# Fitting a nanobody to an HxlR-family regulator

An arginine sits on a loop of the target, an HxlR-family transcriptional regulator from Labilithrix luteola, and the nanobody's CDR3 loop meets it with backbone hydrogen bonds. All structures and binding effects described here are computed, and none has been measured.

Target sequence: MLIAVLEDGPLRFSEIGERIPSIGDRMLAARLKDLECRGVIARSVDAGPPVRVSYTLTDVGRGYKDVANALSKWGKMILESGGPCPKTSGAEAKGASSKAARPRRDD

Starting nanobody: QVQLVESGGGLVRTGGSLRLSCAASGSVSDIEFMKWYRQAPGLQREWIATIDRNDKLWYASSVEGRFTGSRENEETVYLYLNNLEPEDTAVYYCEVTLEYDTRRYWGQGTQVTVSS

That arginine is target R12, near P10 on the same loop. Numbering is sequential along each chain, with no antibody scheme. Mutations are always in the nanobody, and each candidate is compared with the working design, the best so far.

## 1. What does D101F/T102D do?

Binder D101 hydrogen-bonds to target R12 through its backbone. T102 rests against target S14, E15 and E18, hydrogen-bonding to the last.

Result: The pair is expected to hurt, and no reliable binding pose emerges. An aspartate beside target glutamates may be repelled, though D101F could also contribute.

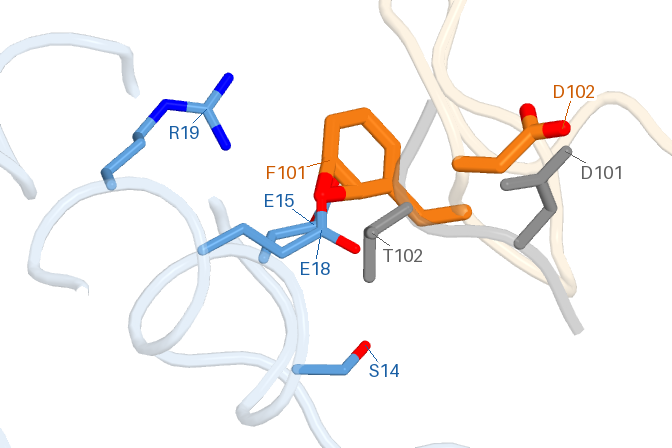
T102D and D101F near target S14, E15, E18 and R19, with old side chains gray, new ones orange and target residues blue. Here and below, any dashes link polar atoms that lie close in one sampled model; the discussion ignores those that don't recur across predictions.

## 2. How does N54L/D101E fare?

Binder N54, in CDR2, hydrogen-bonds to target D46, while D101 has its backbone bond to target R12.

Result: The prediction is essentially level, so the working design stays. Leucine lies against D46 and glutamate keeps the backbone bond, suggesting that N54's hydrogen bond is dispensable.

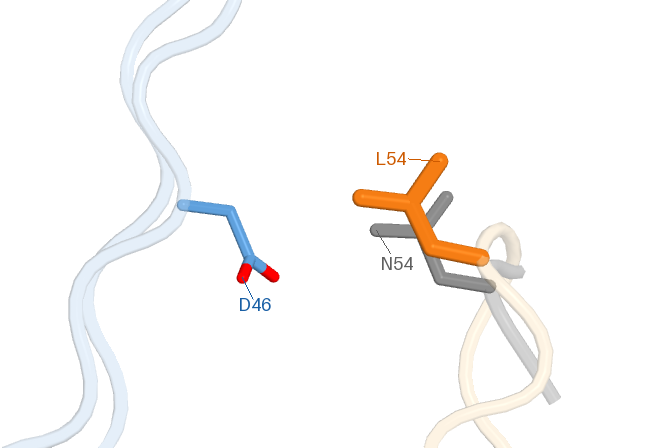
N54L beside target D46.

## 3. What follows from E99S/R104H?

Binder E99 bonds to target R12 through its backbone. R104 forms a salt bridge with target D8 and lies against the like-charged R19.

Result: This candidate comes out behind in the prediction, without a dependable pose. Histidine is shorter than arginine and mostly neutral, so losing the salt bridge is a plausible cause.

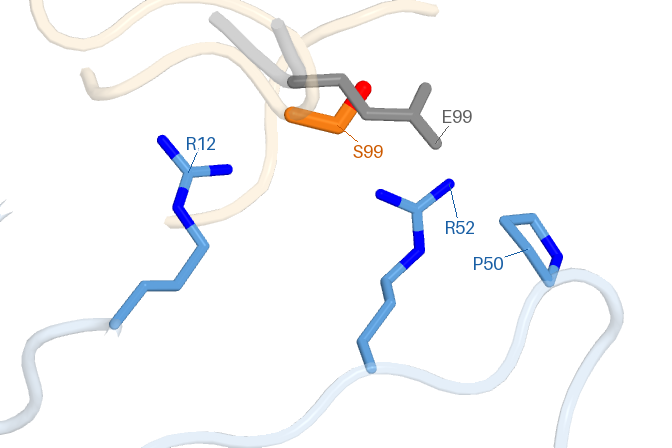
E99S with target R12, P50 and R52.

## 4. What about E99Y/Y100G/D101A?

The backbones of binder E99 and D101 bond to target R12, which Y100 only grazes.

Result: The trio is predicted to be damaging and leaves the binding pose uncertain. Glycine may loosen the loop that presents those backbone groups, but the mutations cannot be separated.

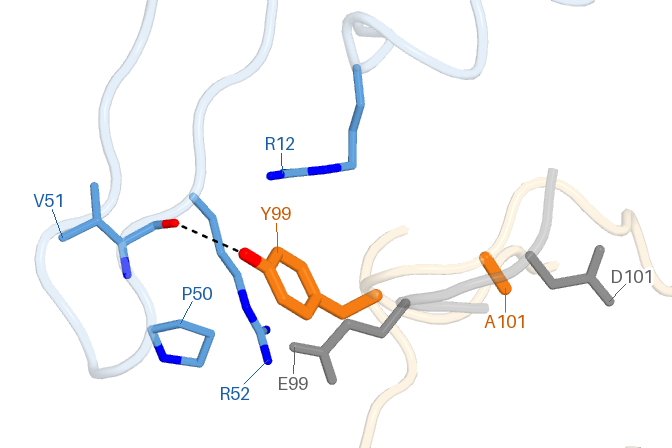
E99Y and D101A near target R12, P50, V51 and R52.

## 5. Where does K35F/D101E land?

Binder K35 hydrogen-bonds to the backbone of target P10 and sits near the like-charged R19. D101 bonds to target R12 through its backbone.

Result: It lands behind in the prediction, with no trustworthy pose. D101E was tolerated in candidate 2, so suspicion falls on K35F, which puts a bulky nonpolar ring in a polar spot.

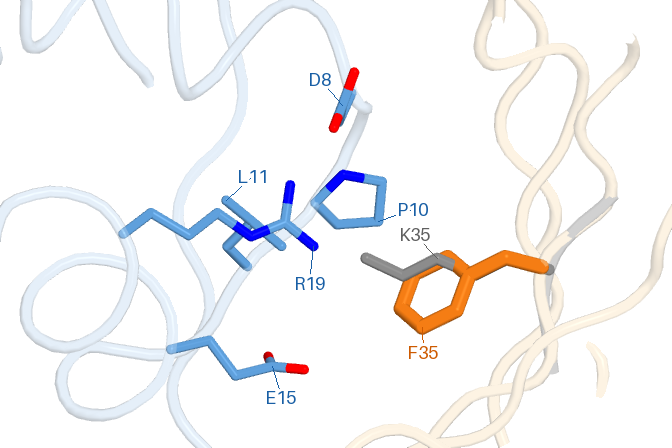
K35F overlaid on the working design's pose, near target D8, P10, E15 and R19.

## 6. What does F33I/T50N do?

Binder F33, in CDR1, lies against target P10, R12 and E15. T50 also touches that proline.

Result: These mutations are expected to hurt badly, and the model finds no convincing pose. Both alter the surface around P10, which may prefer a flat ring and a less polar neighbour.

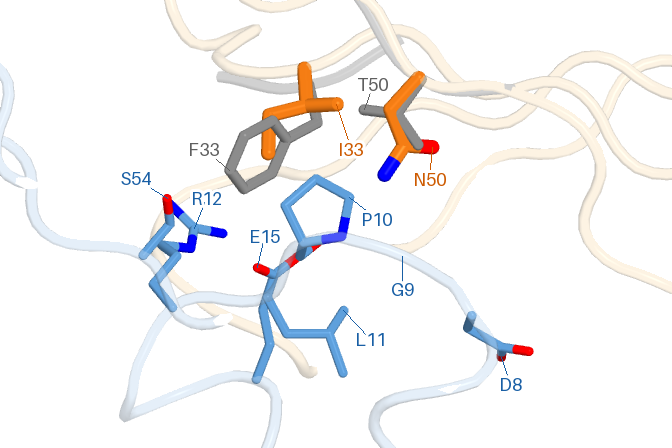
F33I and T50N overlaid on the working design's pose, around target P10, L11, R12 and E15.

## 7. How does F33Y/R53Q fare?

Binder F33 covers target P10, R12 and E15, and R53 rests against target R52 despite their shared charge.

Result: The candidate comes out far behind in the prediction, its pose unresolved. Tyrosine's hydroxyl may fit poorly, or R53 may matter more than its contacts suggest.

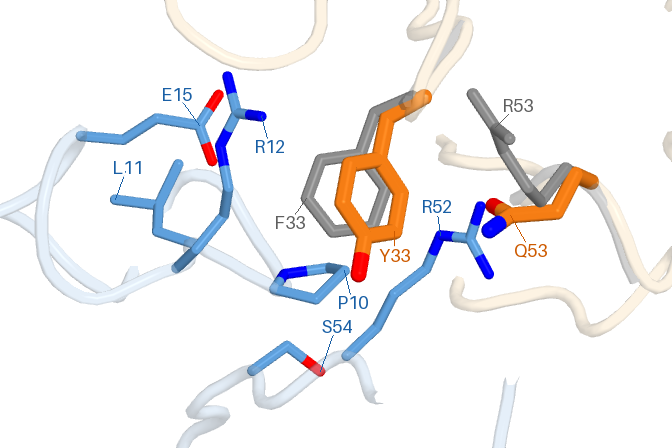
F33Y and R53Q overlaid on the working design's pose, near target P10, R12, E15 and R52.

## 8. What follows from F33W/E99S?

Here binder F33, against target P10, R12 and E15, changes along with E99, whose backbone bonds to R12.

Result: The pair is expected to help and becomes the working design. W33 contacts target P10, L11 and S54 and hydrogen-bonds to E15, while S99 keeps the backbone bond. Binder K56 and T97 lose hydrogen bonds to target S44 and E15, respectively. Tryptophan's broad ring and NH donor may explain the gain, though its effect is not isolated.

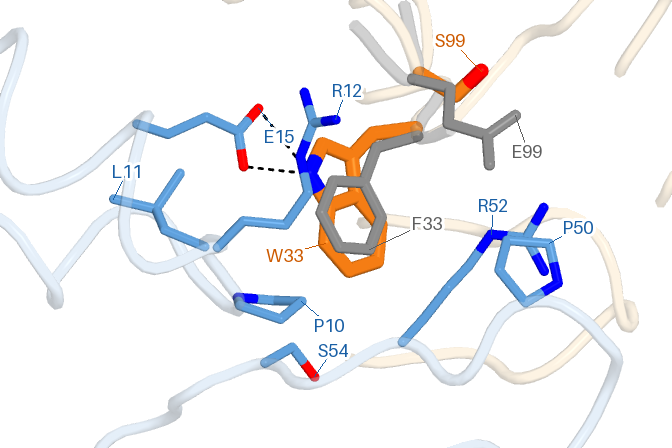
F33W and E99S among target P10, L11, R12, E15 and S54.

## 9. What about M34R/L98F/D101S?

Binder M34 makes no lasting contact with the target. L98 and D101 bond to target R12 through their backbones.

Result: The set is predicted to be advantageous, and all three mutations carry forward. R34 also lacks a lasting contact and the backbone bonds persist, so the contacts do not explain the gain.

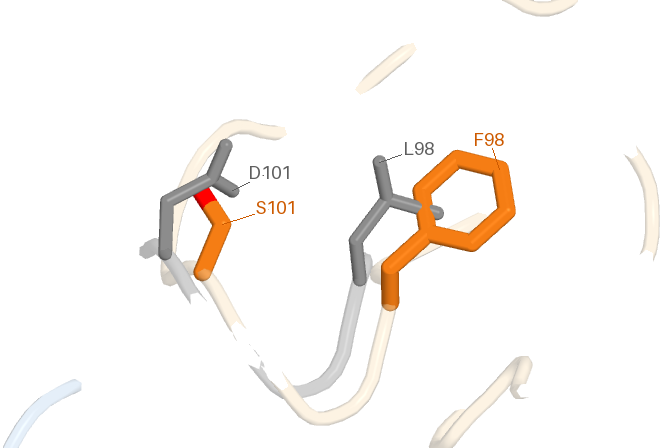
L98F and D101S, with no target residue close enough to draw.

## 10. Where does N54K/T102E/R104K land?

Binder N54 hydrogen-bonds to target D46, T102 touches target S14, E15 and E18, and R104 pairs with target D8.

Result: The combination is predicted to be severely damaging. K54 loses D46, and K104 pairs with E15 instead of D8. E102 gains a salt bridge to R12 and a hydrogen bond to S14, but sits near the like-charged E18. Binder W33 and Y37 lose their hydrogen bonds to target E15 and D8. The new salt bridges apparently cannot repay the disruption.

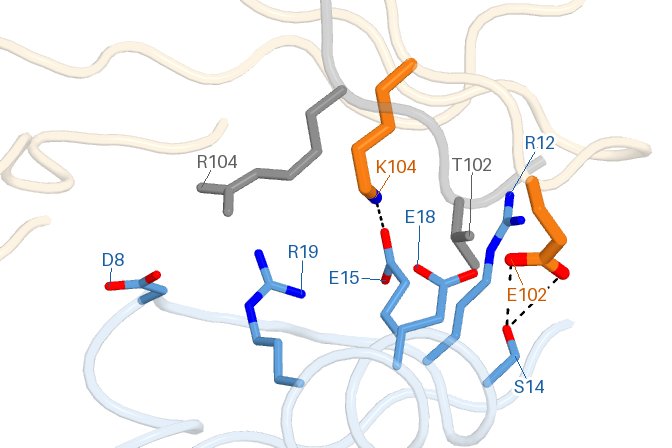
T102E and R104K near target D8, R12, S14, E15 and E18.

## 11. What does W58E/F98L/S101D do?

Binder W58 rests on target P10 and T56. F98 and S101, both backbone-bonded to target R12, revert to their starting identities.

Result: This is expected to hurt. E58 touches only P10, and binder W47 loses a hydrogen bond to the backbone of target D8, while the R12 bonds remain. An acid may suit the proline poorly, or the reversions may undo part of candidate 9's gain.

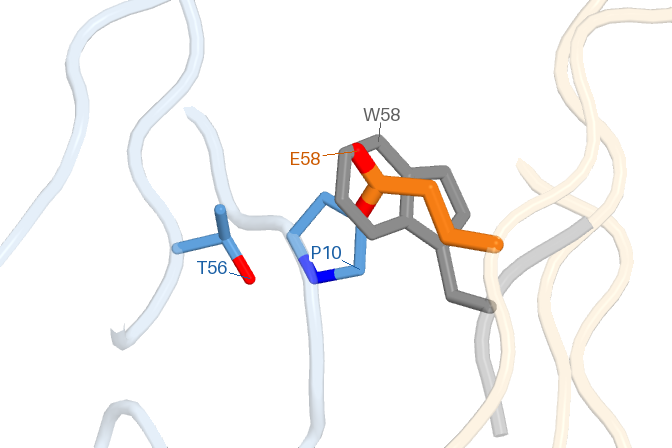
W58E beside target P10 and T56.

## 12. How does R53F/T97A fare?

Binder R53 lies against target R52, and T97 now only brushes target R12 and E15.

Result: The prediction puts this candidate far behind, with no credible pose. As in candidate 7, R53 is replaced, hinting that a positive charge near target D46 is useful. Neither candidate tests that alone.

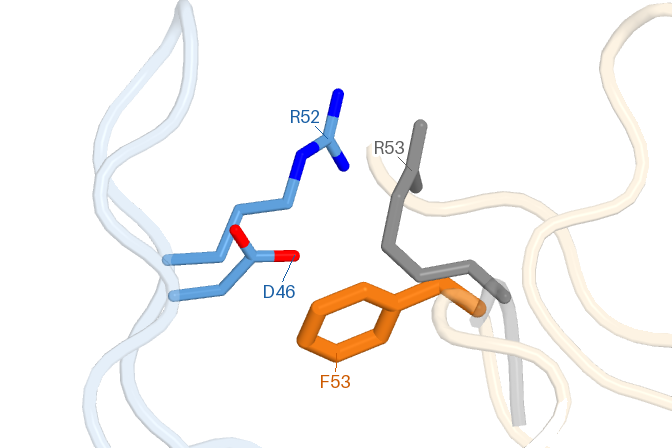
R53F overlaid on the working design's pose, near target D46 and R52.

## 13. What follows from W58H/S99K?

Binder W58 touches target P10 and T56, and S99 bonds to target R12 through its backbone.

Result: The pair comes out ahead in the prediction and joins the working design. H58 keeps P10 but not T56, and K99 adds contact with target P50 while retaining the R12 bond. Binder W33 reaches target R52, and R53 gains a salt bridge to target D46 and a hydrogen bond to P50's backbone. A closer fit around the P50 loop may be responsible.

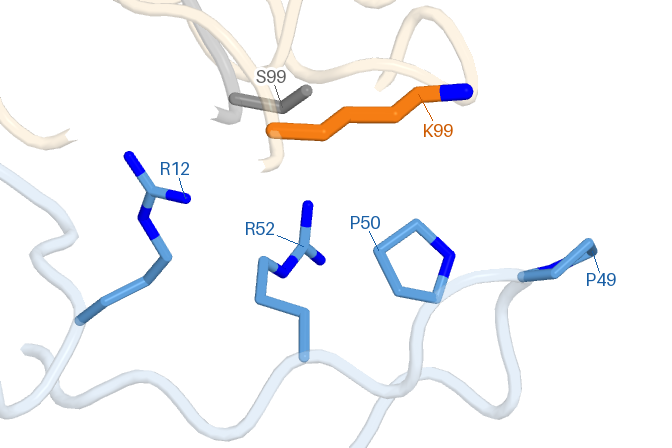
S99K with target R12, P49, P50 and R52.

## 14. What about R34M/K99S?

Binder R34 has no persistent target contact, whereas K99 touches target P50 and bonds to R12.

Result: These reversions are predicted to be damaging. S99 keeps the backbone bond but loses P50. Target R52 loses close contact with binder E32 and W33, and its salt bridge with binder D52. Lysine's long chain may support this region, although R34M could share the blame.

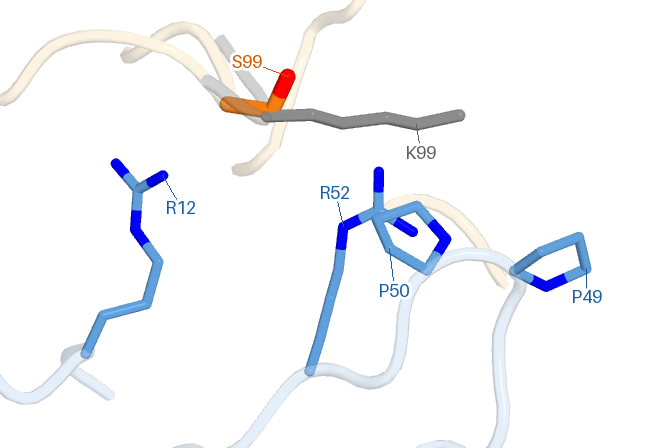
K99S with target R12, P49, P50 and R52.

## 15. Where does K99T/R104K land?

Binder K99 contacts target R12 and P50. R104 pairs with target D8 near the like-charged R19.

Result: It falls far behind in the prediction. T99 keeps the R12 bond and trades P50 for a hydrogen bond to target R52. K104 stays near R19 without the D8 bridge, and binder Y37 loses its D8 bond too. Together with candidates 3 and 10, this suggests that D8 needs arginine's reach and forked tip.

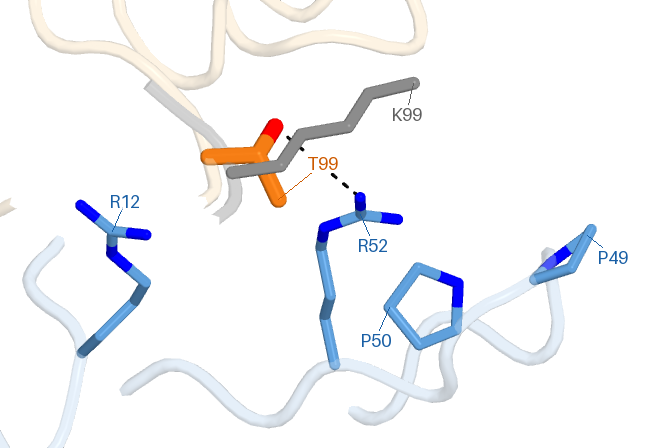
K99T with target R12, P49, P50 and R52.

## 16. What does T97L/Y100E do?

Binder T97 skims target R12 and E15, and Y100 now lies against target P50.

Result: The pair is expected to hurt substantially. L97 presses against E15, while E100 leaves P50 and only grazes target R12 and R52. Binder Y37 again loses its bond to target D8. Removing a ring from the proline and crowding an acid with leucine are both plausible costs.

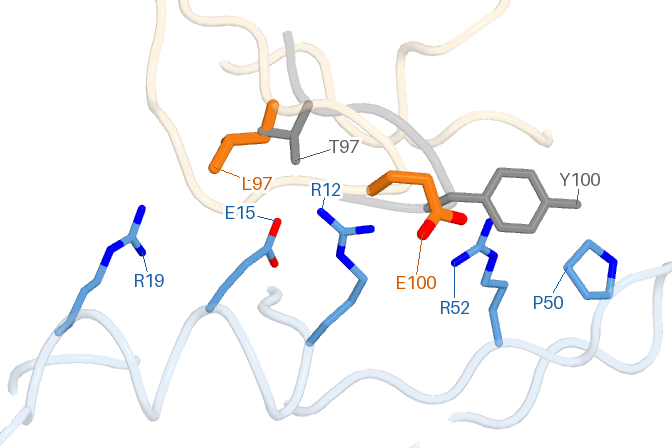
T97L and Y100E near target R12, E15, P50 and R52.

## 17. How does F98P/T102A fare?

Binder F98 bonds to target R12 through its backbone, and T102 touches target S14, E15 and E18.

Result: The mutations are predicted to be tolerated with no clear gain, so the working design stays. P98 keeps the bond, and A102 retains S14 and E15. Neither original side chain seems essential.

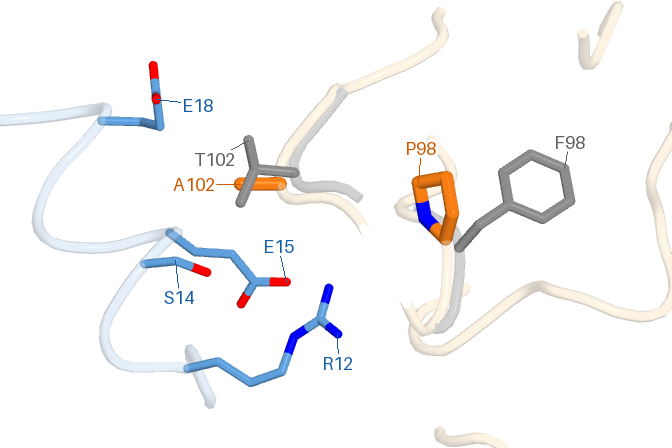
T102A and F98P near target R12, S14, E15 and E18.

## What this target wants

The best design is candidate 13, carrying F33W/M34R/W58H/L98F/E99K/D101S. It comes out far ahead of the start in the prediction, though confidence in its modelled interface is only moderate.

Final nanobody: QVQLVESGGGLVRTGGSLRLSCAASGSVSDIEWRKWYRQAPGLQREWIATIDRNDKLHYASSVEGRFTGSRENEETVYLYLNNLEPEDTAVYYCEVTFKYSTRRYWGQGTQVTVSS

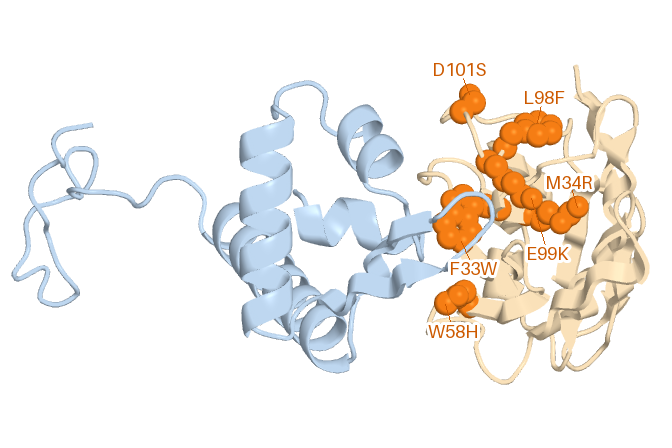
The final complex, with the target pale blue, the binder pale orange and side chains that differ from the start as orange spheres.

The predictions favor a CDR3 that offers target R12 backbone hydrogen bonds from positions 98, 99 and 101, where several side chains can serve. Around target P10, they favor tryptophan at binder position 33, also bonding to target E15, with T50 and H58 alongside. Target P50 appears to suit the long chain of K99 and the ring of Y100.

Among polar contacts, they favor binder R104 and Y37 at target D8, R53 at target D46, and the acids E32 and D52 at target R52. Position 102 does best small and neutral.

They disfavor acids at binder positions 100 and 102, phenylalanine at 35, and the tested replacements for R53 and R104. Because mutations came in groups, these preferences remain inferences.